This target is the dimerisation domain of a glutamyl-tRNA reductase from Candidatus Giovannonibacteria, or at least a protein annotated that way. Glutamyl-tRNA reductase carries out an early step in making tetrapyrroles, the family that includes haem.

Target sequence: MENNKNKLIEFLKIEKLPAKEREEILEKAEKRLNQVLINVIVENISDEDAIKIKKAMDGSDLRNIEEITAEITSKVPGLANKIEIAITEEMARFRTALNG

The binder is an 81-residue minibinder built mostly from helices.

Starting binder sequence: DEEDEDLQFILFIIAVLALMMPPAEAAELRKQVRQIIENDGDEEELEELIEAFIDRQSDMSPEVVVALFVFLFGRRSRRRR

Predicted complex (target, then binder):
């Protein structure tokens, strides 16, 4: 738990910043990765399936959100690899913006 | 409302995490998520589950692991404030 957060701080090279500033950077990183993840998934599924996920997300049935998302995303060949690539590229850009 | 949106997003992230692990691990993750939901568990319980399953993955790339921890620690920080 603490070790994993330290790994993240070290990866971003923000260990010398004040704790408040580190938390703000983590929040910004989360928002950027959030958008990247959503975009990759939406670009790789049909509009019909994207609507199904959105409707599940807007509903109150929590089990339905996980079930619908898993069903749709598991049908897409190579999606895990595409997500990995997109996330890796965004993390690299984020580190460069912070330090560069 | 805002707390419902965070829980909904966490469940979305769990579905994505299951893509990145072997089928037996994915099935176990989904089983434990179902149990937490059925027992009226909260987002903190789901976040702890995510972290535990990430720690078990030996073949997951460091960049993906870091990104998943960004999702975990970025959201946890906002909600606790």
């Amino acid at each position: 738990m603490e070790n994993n957060k330290n790994k993240l701080i070290e990866f971003l090279k923000i260990e010398k910043l004040p704790a408040k500033e580190r938390e703000e950077i983590l929040e910004k990183a989360e928002k950027r990765l959030n958008q990247v993840l959503i975009n990759v998934i939406v670009e790789n599924i049909s509009d019909e399936d994207a609507i199904k996920i959105k409707k599940a997300m807007d509903g109150s049935d929590l089990r339905n959100i996980e079930e619908i998302t898993a069903e749709i995303t598991s049908k897409v060949p190579g999606l895990a690899n595409k997500i990995e690539i997109a996330i890796t590229e965004e993390m690299a850009r984020f580190r460069t913006a912070l330090n560069g | 409302d805002e707390e419902d949106e965070d829980l909904q997003f966490i469940l979305f992230i769990i579905a994505v995490l299951a893509l990145m692990m072997p089928p037996a691990e994915a099935a176990e993750l989904r089983k434990q998520v179902r149990q937490i939901i059925e027992n009226d568990g909260d987002e903190e319980e789901l976040e702890e589950l995510i972290e535990a399953f990430i720690d078990r993955q030996s073949d997951m790339s460091p960049e993906v692991v870091v990104a998943l921890f960004v999702f975990l620690f970025g959201r946890r920080s906002r909600r606790r404030r």

The site is almost entirely helical. One stretch of the target, from Asn4 to Phe11, lies near a second that runs from Glu23 to Ile41, and together they offer greasy residues (Leu8, Phe11, Leu33, Leu37) edged with acids (Glu23, Glu27, Glu30). Further along come Met57, Leu62, Ile65 and Glu66, then a patch around Leu79, Ala80, Ile83 and Glu84. The binder covers all this mainly with its first and fourth helices, and its second helix adds contacts near Glu66. Every structure here is a computed model, and whether a change helps or hurts binding is also a computed prediction that nobody has checked at the bench.

The first mutant is R30E + D55K + S61P, and this form of the binder is predicted to grip the target far less tightly, so the starting design remains the best design so far. In the start, the binder's Arg30 on helix 2 forms a salt bridge with the target's Glu66, while Asp55 and Ser61 hydrogen-bond to the target's Asn4 and Glu84. Glu30 now sits near Glu66 with the same charge, Lys55 finds no lasting partner, and Pro61 only packs against Glu84. Repulsion between the two acids probably contributes, but the three substitutions can't be separated.

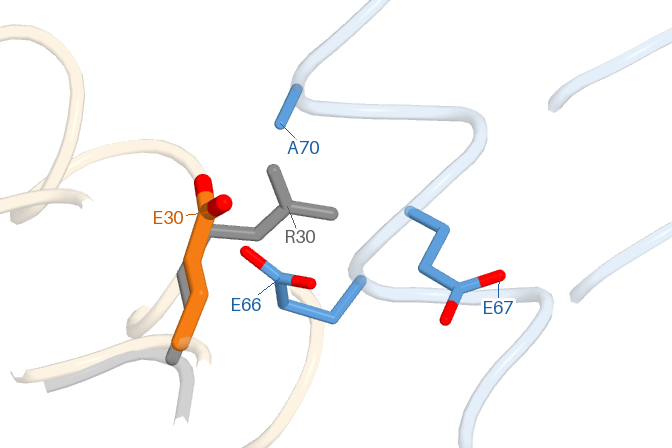
R30E on the binder, with the target's Glu66, Glu67 and Ala70; the old side chain is gray, the new one orange and the target's residues blue. Only one of the repeated predictions is pictured each time, with dashes for its possible hydrogen bonds; a bond that most other predictions lack is treated as absent in the text.

Next is I37M + F71Y, again on the starting design. The model suggests that I37M + F71Y leaves affinity for the target lower than before, and it isn't kept. The binder's Phe71, on helix 4, starts out packed against the target's Leu33, Asn34 and Leu37. Tyr71 keeps the ring but adds a polar hydroxyl, and it has no steady contact in the new pose. Met37 still packs on Arg63 but loses Leu62. The hydroxyl may suit that greasy pocket poorly, though the mutant doesn't isolate it.

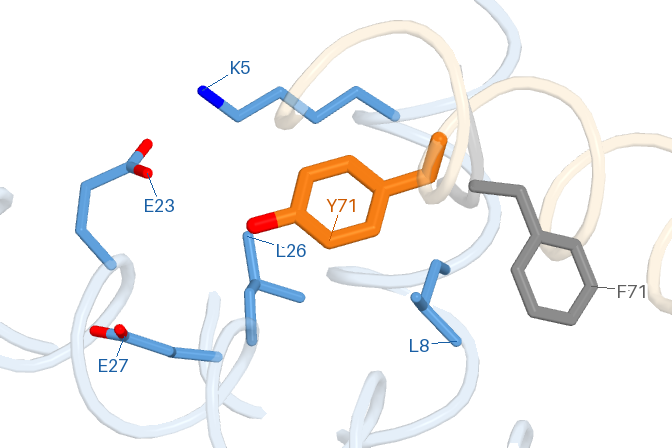
F71Y on the binder, with the old binder laid onto the new pose and the target's Lys5, Leu8, Glu23, Leu26 and Glu27.

The Q8K mutant changes one residue on helix 1. Adding Q8K to the binder is expected to make binding tighter, and it becomes the best design so far. Gln8 hydrogen-bonds to the backbone of the target's Met57 and Gly59 and packs on Met57 and Ile65; Lys8 does exactly the same. Elsewhere, the binder's Glu38 picks up a salt bridge with the target's Arg63, while Arg30 and Ile37 each lose some packing. The contacts at residue 8 itself don't explain the gain.

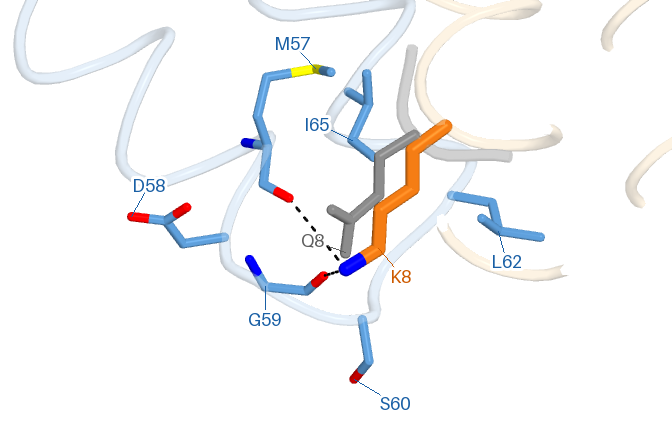
Q8K on the binder, with the target's Met57, Asp58, Gly59, Ser60, Leu62 and Ile65.

V70I + G74V works on helix 4. After V70I + G74V, the binder is predicted to bind much more tightly, and both substitutions are carried forward. Residue 70 keeps its packing on the target's Leu8, Ala29, Glu30 and Leu33. Residue 74 changes more: Gly74 has only slight contact with Leu26, Glu27 and Glu30, whereas Val74 packs on all three. The added greasy surface at 74 is a plausible source of the gain, but the pair arrives together.

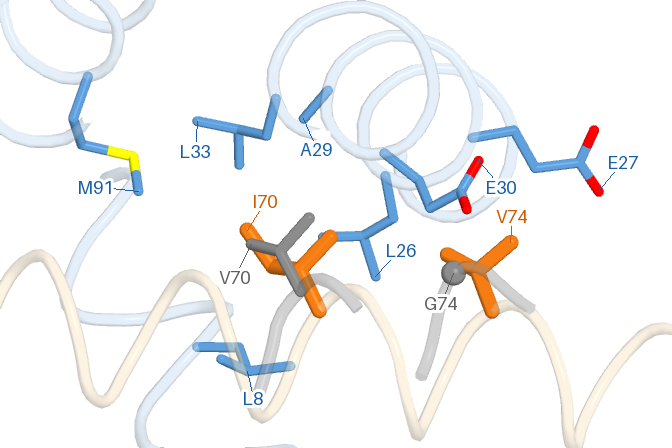
V70I and G74V on the binder, with the target's Leu8, Leu26, Glu27, Ala29, Glu30, Leu33 and Met91.

F71L returns to residue 71, this time alone. What F71L does, basically, is reduce predicted binding by a large margin, so the best design so far doesn't change. Phe71 now packs on the target's Glu30, Leu33, Asn34 and Leu37, and Leu71 keeps only Leu33 and Asn34. Leucine is just as greasy but smaller and has no ring, so it probably fills the space less well.

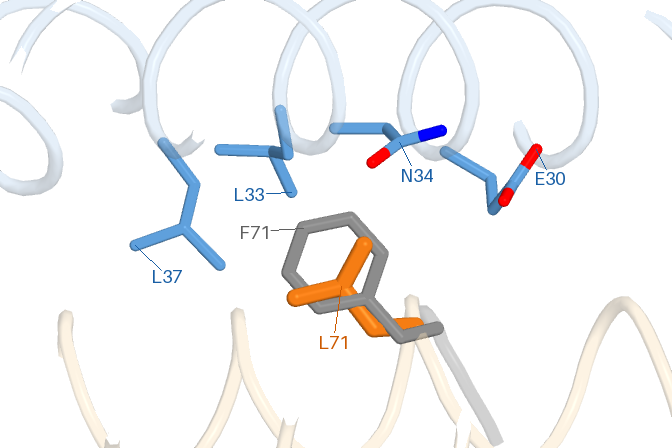
F71L on the binder, with the target's Glu30, Leu33, Asn34 and Leu37.

So here's the deal with the E63P + F71Q variant: it is predicted to bind the target worse, and it is dropped. Glu63, at the start of helix 4, packs on the target's Phe11, Thr88 and Met91, and Pro63 keeps only Thr88. Gln71 swaps Phe71's packing for hydrogen bonds to Asn34 and to the backbone of Glu30. Those polar contacts probably don't make up for the lost greasy surface, though E63P may share the blame.

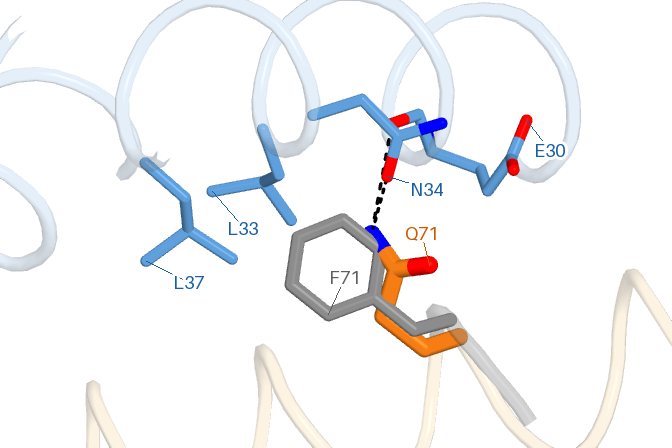
F71Q on the binder, with the target's Glu30, Leu33, Asn34 and Leu37.

V74K replaces the valine brought in earlier. The V74K form of the binder is predicted to grip the target far less tightly, so Val74 stays. Lys74 packs only on the target's Glu30, losing Leu26 and Glu27, and the binder's Arg78 and Arg81 lose salt bridges to Glu30 and Glu23. A positive charge near acids looks attractive on paper, but here it probably doesn't repay the lost greasy packing.

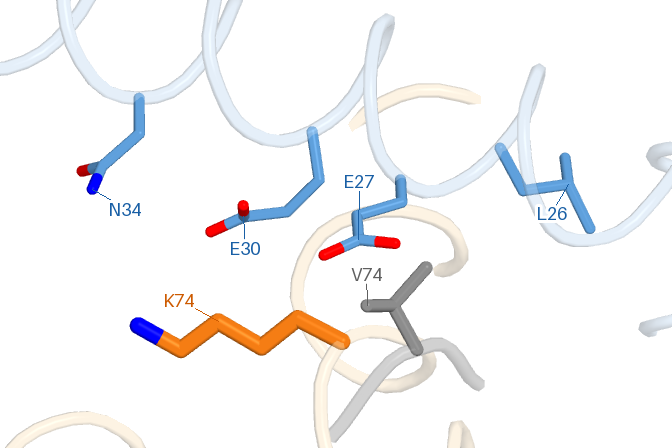
V74K on the binder, with the target's Leu26, Glu27, Glu30 and Asn34.

R34Y + F69R + F71M spans helices 2 and 4. The model suggests that R34Y + F69R + F71M leaves affinity for the target lower than before, and none of it is kept. Tyr34 does well locally, packing on the target's Arg63 and Glu66 and hydrogen-bonding to Glu66, where Arg34 has only slight contact. Arg69 loses Asn4 but keeps Leu8, and Met71 loses Glu30 and Leu37. The smaller contact at 71 may outweigh the gain at 34, but the mutant can't prove it.

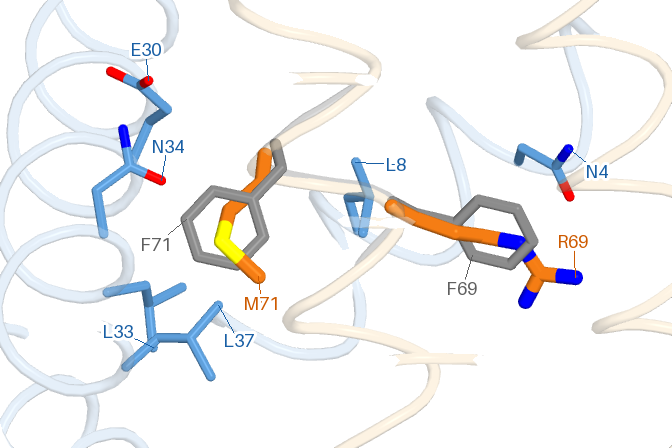
F69R and F71M on the binder, with the target's Asn4, Leu8, Glu30, Leu33, Asn34 and Leu37.

F9W enlarges an aromatic residue on helix 1. Adding F9W to the binder should make binding weaker, so Phe9 stays. Trp9 still packs on the target's Asn34 and also reaches Ile38, so its own contacts don't explain the loss. The bulkier ring may disturb its surroundings: the binder's Phe69 loses its packing on Leu8, for instance.

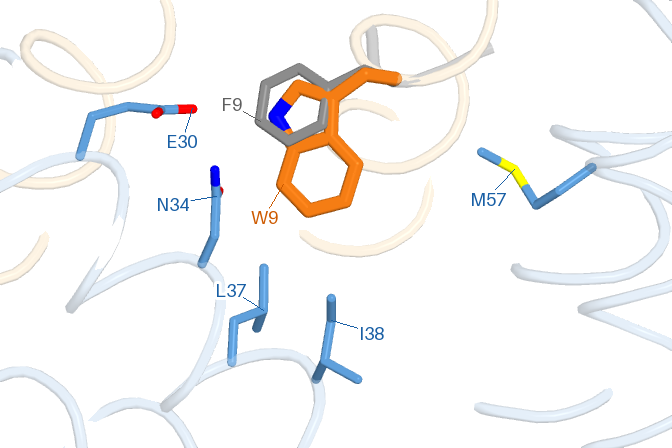
F9W on the binder, with the target's Glu30, Asn34, Leu37, Ile38 and Met57.

M20E sits near the end of helix 1. After M20E, the binder is predicted to bind much more loosely, and the best design so far stands. Met20 packs on the target's Ala80 and Ile83. Glu20 keeps Ala80, loses Ile83, and puts its negative charge close to the target's Glu84, so repulsion is the likely reason.

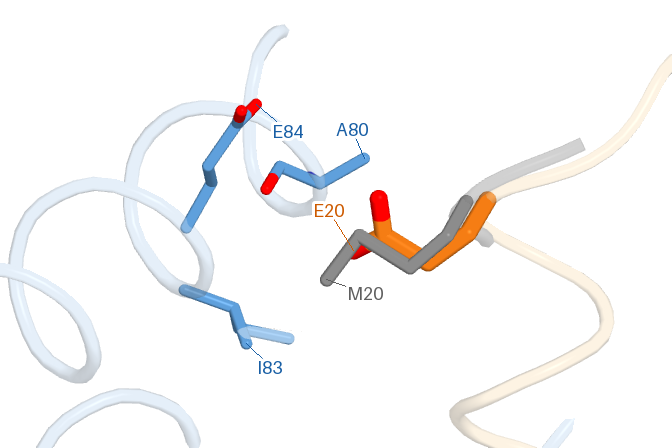
M20E on the binder, with the target's Ala80, Ile83 and Glu84.

F71S is another single substitution at 71. What F71S does, basically, is reduce predicted binding, and it goes no further. Ser71 hydrogen-bonds to the target's Asn34 but gives up all of Phe71's packing, which is the probable cause. Oddly, the predicted loss is smaller than with F71L, and the contacts don't say why.

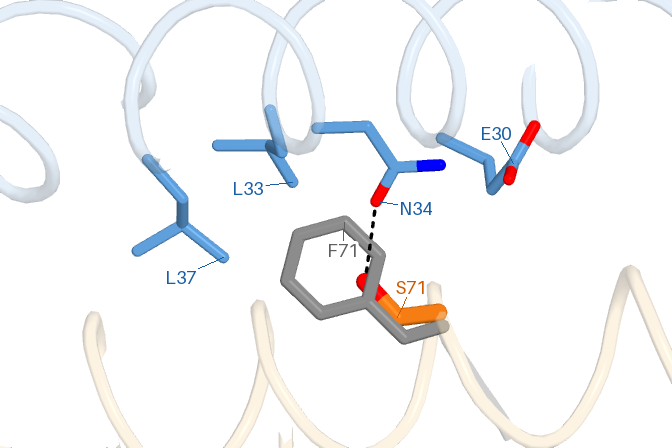
F71S on the binder, with the target's Glu30, Leu33, Asn34 and Leu37.

So here's the deal with the R30Y + R78N variant: it is predicted to bind the target much worse, and it is rejected. Tyr30 packs on the target's Glu66 and Ala70 but can't keep Arg30's salt bridge to Glu66. Asn78 likewise loses Arg78's salt bridge to Glu30 and has only slight contact with Glu27. Losing two positive charges beside acids is a reasonable explanation, though the shares are unknown.

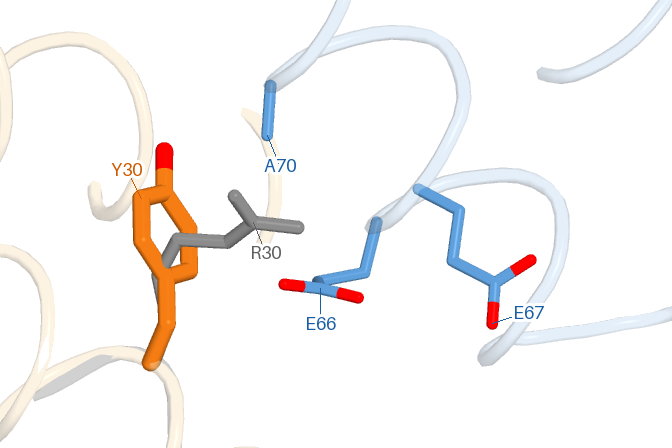
R30Y on the binder, with the target's Glu66, Glu67 and Ala70.

E63P + V66Q + F71L changes three residues of helix 4. This form of the binder is predicted to grip the target far less tightly, so it isn't adopted. Pro63 keeps its contacts with the target's Phe11, Thr88 and Met91. Gln66 loses Met91, and Leu71 loses Glu30 and Leu37. F71L alone already predicts a large drop, so it may account for much of this one.

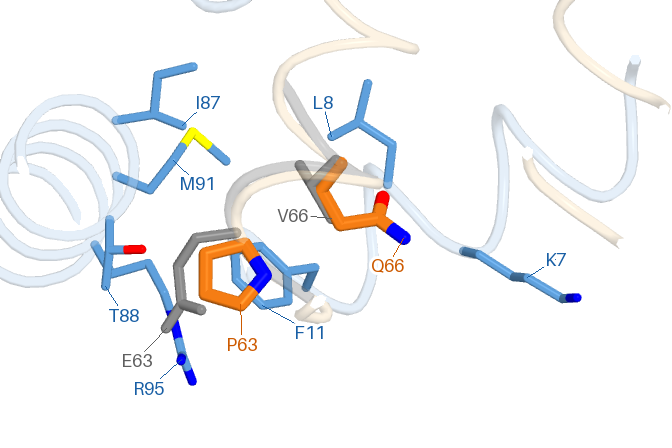
E63P and V66Q on the binder, with the target's Lys7, Leu8, Phe11, Ile87, Thr88, Met91 and Arg95.

F12H replaces a large greasy residue on helix 1. The model suggests that F12H leaves affinity for the target about where it was, and Phe12 is retained. Phe12 packs on the target's Leu37, Ile41 and Met57, while His12 has only faint contact with them. From the contacts alone one would expect a loss, and they don't explain why none is predicted.

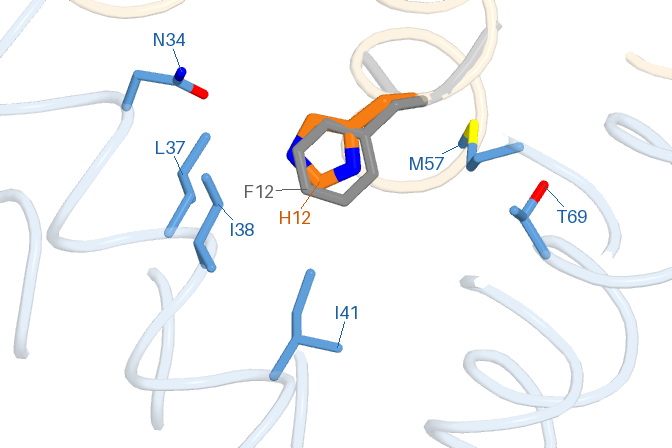
F12H on the binder, with the target's Asn34, Leu37, Ile38, Ile41, Met57 and Thr69.

R30Y + R34N + A67G comes next. Adding R30Y + R34N + A67G to the binder should make binding weaker, and the best design so far is unchanged. Tyr30 again packs on the target's Glu66 and Ala70 without the salt bridge. Asn34 has the same slight contact as Arg34, and Gly67 loses Ala67's packing on Ile87. The missing charge at 30 may matter most, but that remains a guess.

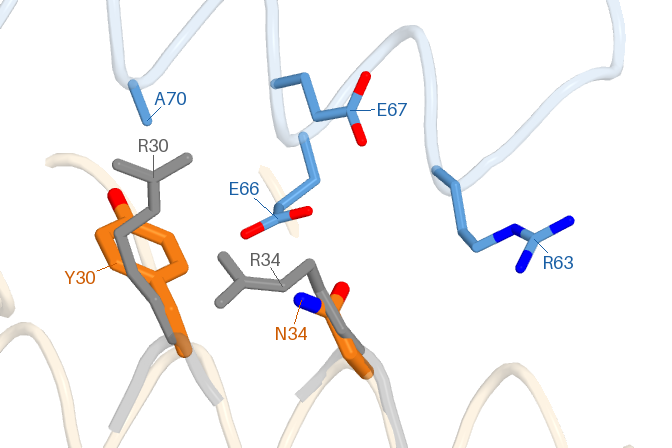
R30Y and R34N on the binder, with the target's Arg63, Glu66, Glu67 and Ala70.

L11F + R34H + F73E spreads over three helices. After L11F + R34H + F73E, the binder is predicted to bind more tightly, and all three substitutions are carried forward. Phe11 packs on the target's Leu62, Ile65 and Glu66, just as Leu11 does. His34 has slight contact with Arg63 only. Glu73 still packs on Lys5, trades Leu26 for Leu8, and gains a salt bridge to Lys5. That pairing of opposite charges may help, but no single substitution can take the credit.

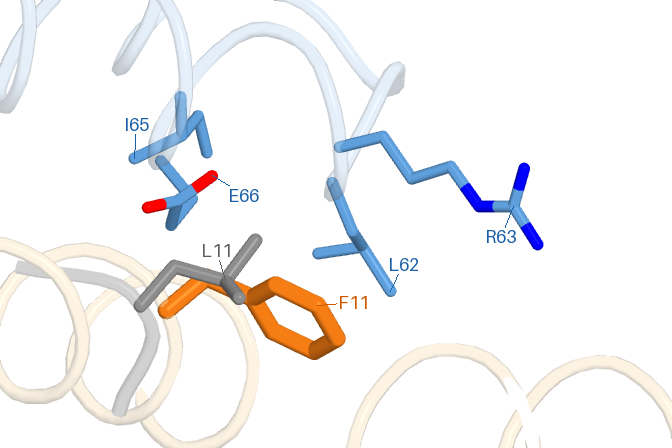
L11F on the binder, with the target's Leu62, Arg63, Ile65 and Glu66.

F9T + E63I + F71N is built on that design. What F9T + E63I + F71N does, basically, is reduce predicted binding by a lot, so it is set aside. Thr9 loses Phe9's packing on the target's Asn34, and Ile63 loses Thr88. Asn71 hydrogen-bonds to Glu30 and packs on it, but loses Leu33, Asn34 and Leu37. Two aromatic residues disappear at once, which probably hurts.

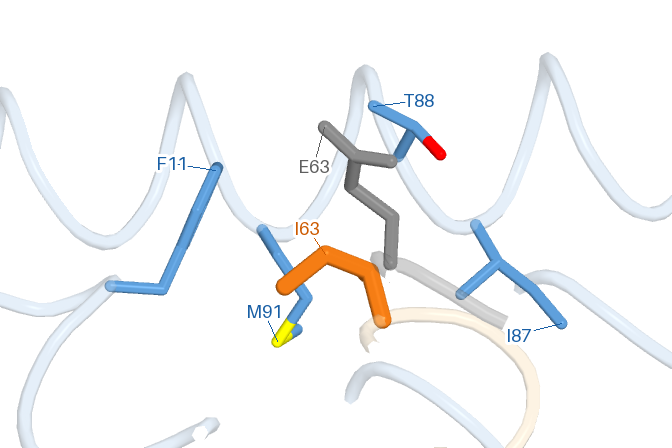
E63I on the binder, with the target's Phe11, Ile87, Thr88 and Met91.

So here's the deal with the V66L + R75M + S77L variant: it is predicted to bind the target about the same, and it isn't carried forward. Leu66 trades the target's Met91 for Lys7, and Leu77 now packs on Glu23. Against that, Met75 loses Arg75's salt bridge to Glu30. Gains and losses may simply cancel.

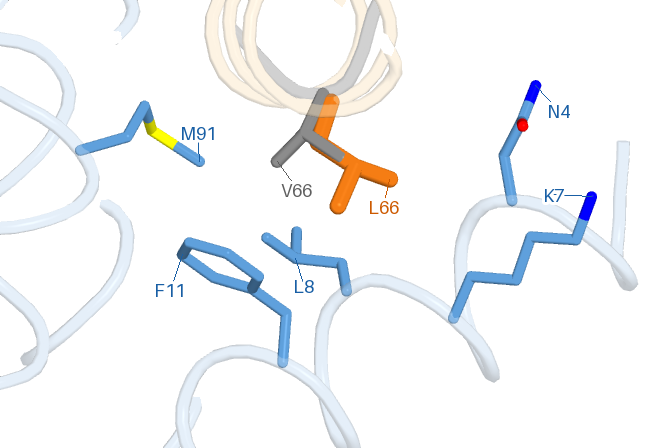
V66L on the binder, with the target's Asn4, Lys7, Leu8, Phe11 and Met91.

L19Q puts a polar residue on helix 1. The L19Q form of the binder is predicted to grip the target less tightly, so Leu19 stays. Gln19 still packs on the target's Leu79 and Ala80 but loses Thr73. A polar side chain is probably a poorer match for this mostly greasy spot.

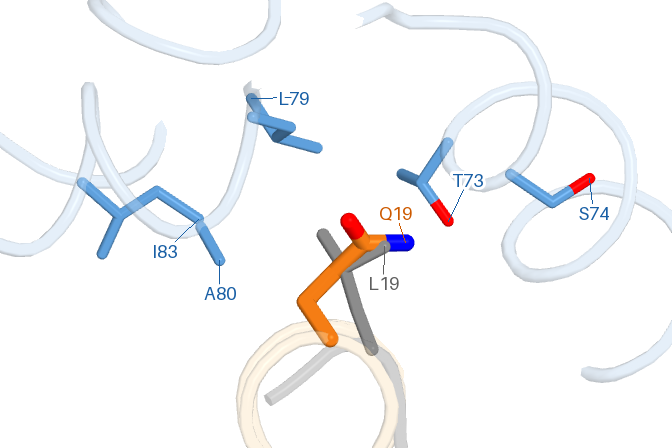
L19Q on the binder, with the target's Thr73, Ser74, Leu79, Ala80 and Ile83.

The overall best is therefore the design carrying Q8K, V70I, G74V, L11F, R34H and F73E, and it is predicted to bind much more tightly than the start.

Final binder sequence: DEEDEDLKFIFFIIAVLALMMPPAEAAELRKQVHQIIENDGDEEELEELIEAFIDRQSDMSPEVVVALFIFLEVRRSRRRR

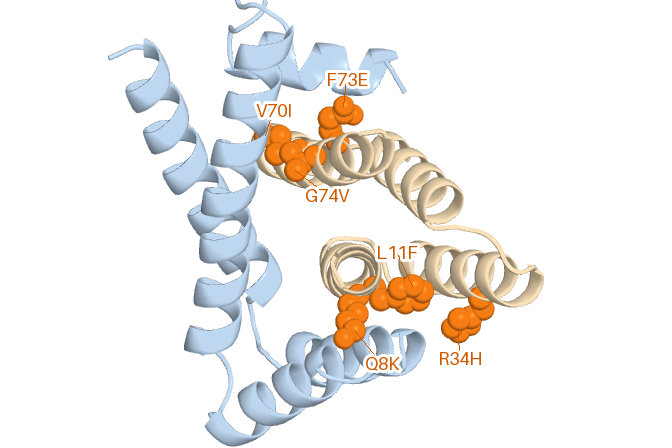
The whole final complex, with the target in pale blue, the binder in pale orange, and the side chains that differ from the start as orange spheres.

What this target wants, as far as the predictions go, is a greasy core with charges placed to match its edges. Binder residue 71 is the clearest case: the predictions favor phenylalanine against the target's Glu30, Leu33, Asn34 and Leu37. Leucine and serine each look worse alone, and tyrosine, glutamine, methionine and asparagine all appear in weaker mutants, though with companions. Phenylalanine also looks best at 9, where tryptophan alone is worse. Leucine at 19 and methionine at 20 suit the patch around Ala80; a polar residue at 19 or an acid at 20, near Glu84, is best avoided.

At 74, valine is favored over lysine, and it arrives in a strongly improved pair. Lysine at 8 is favored over glutamine. Arginine at 30 faces the target's Glu66, and every mutant that removes it looks worse, though never in isolation. Glutamate at 73, opposite Lys5, and phenylalanine at 11 come with a gain that can't be divided between them. Some positions seem more forgiving: histidine at 12 changes little, and losing the salt bridge from 75 is tolerated in a mixed mutant. So the predictions favor keeping the greasy contacts first, then setting positive side chains near the target's acids, without giving up packing to do it.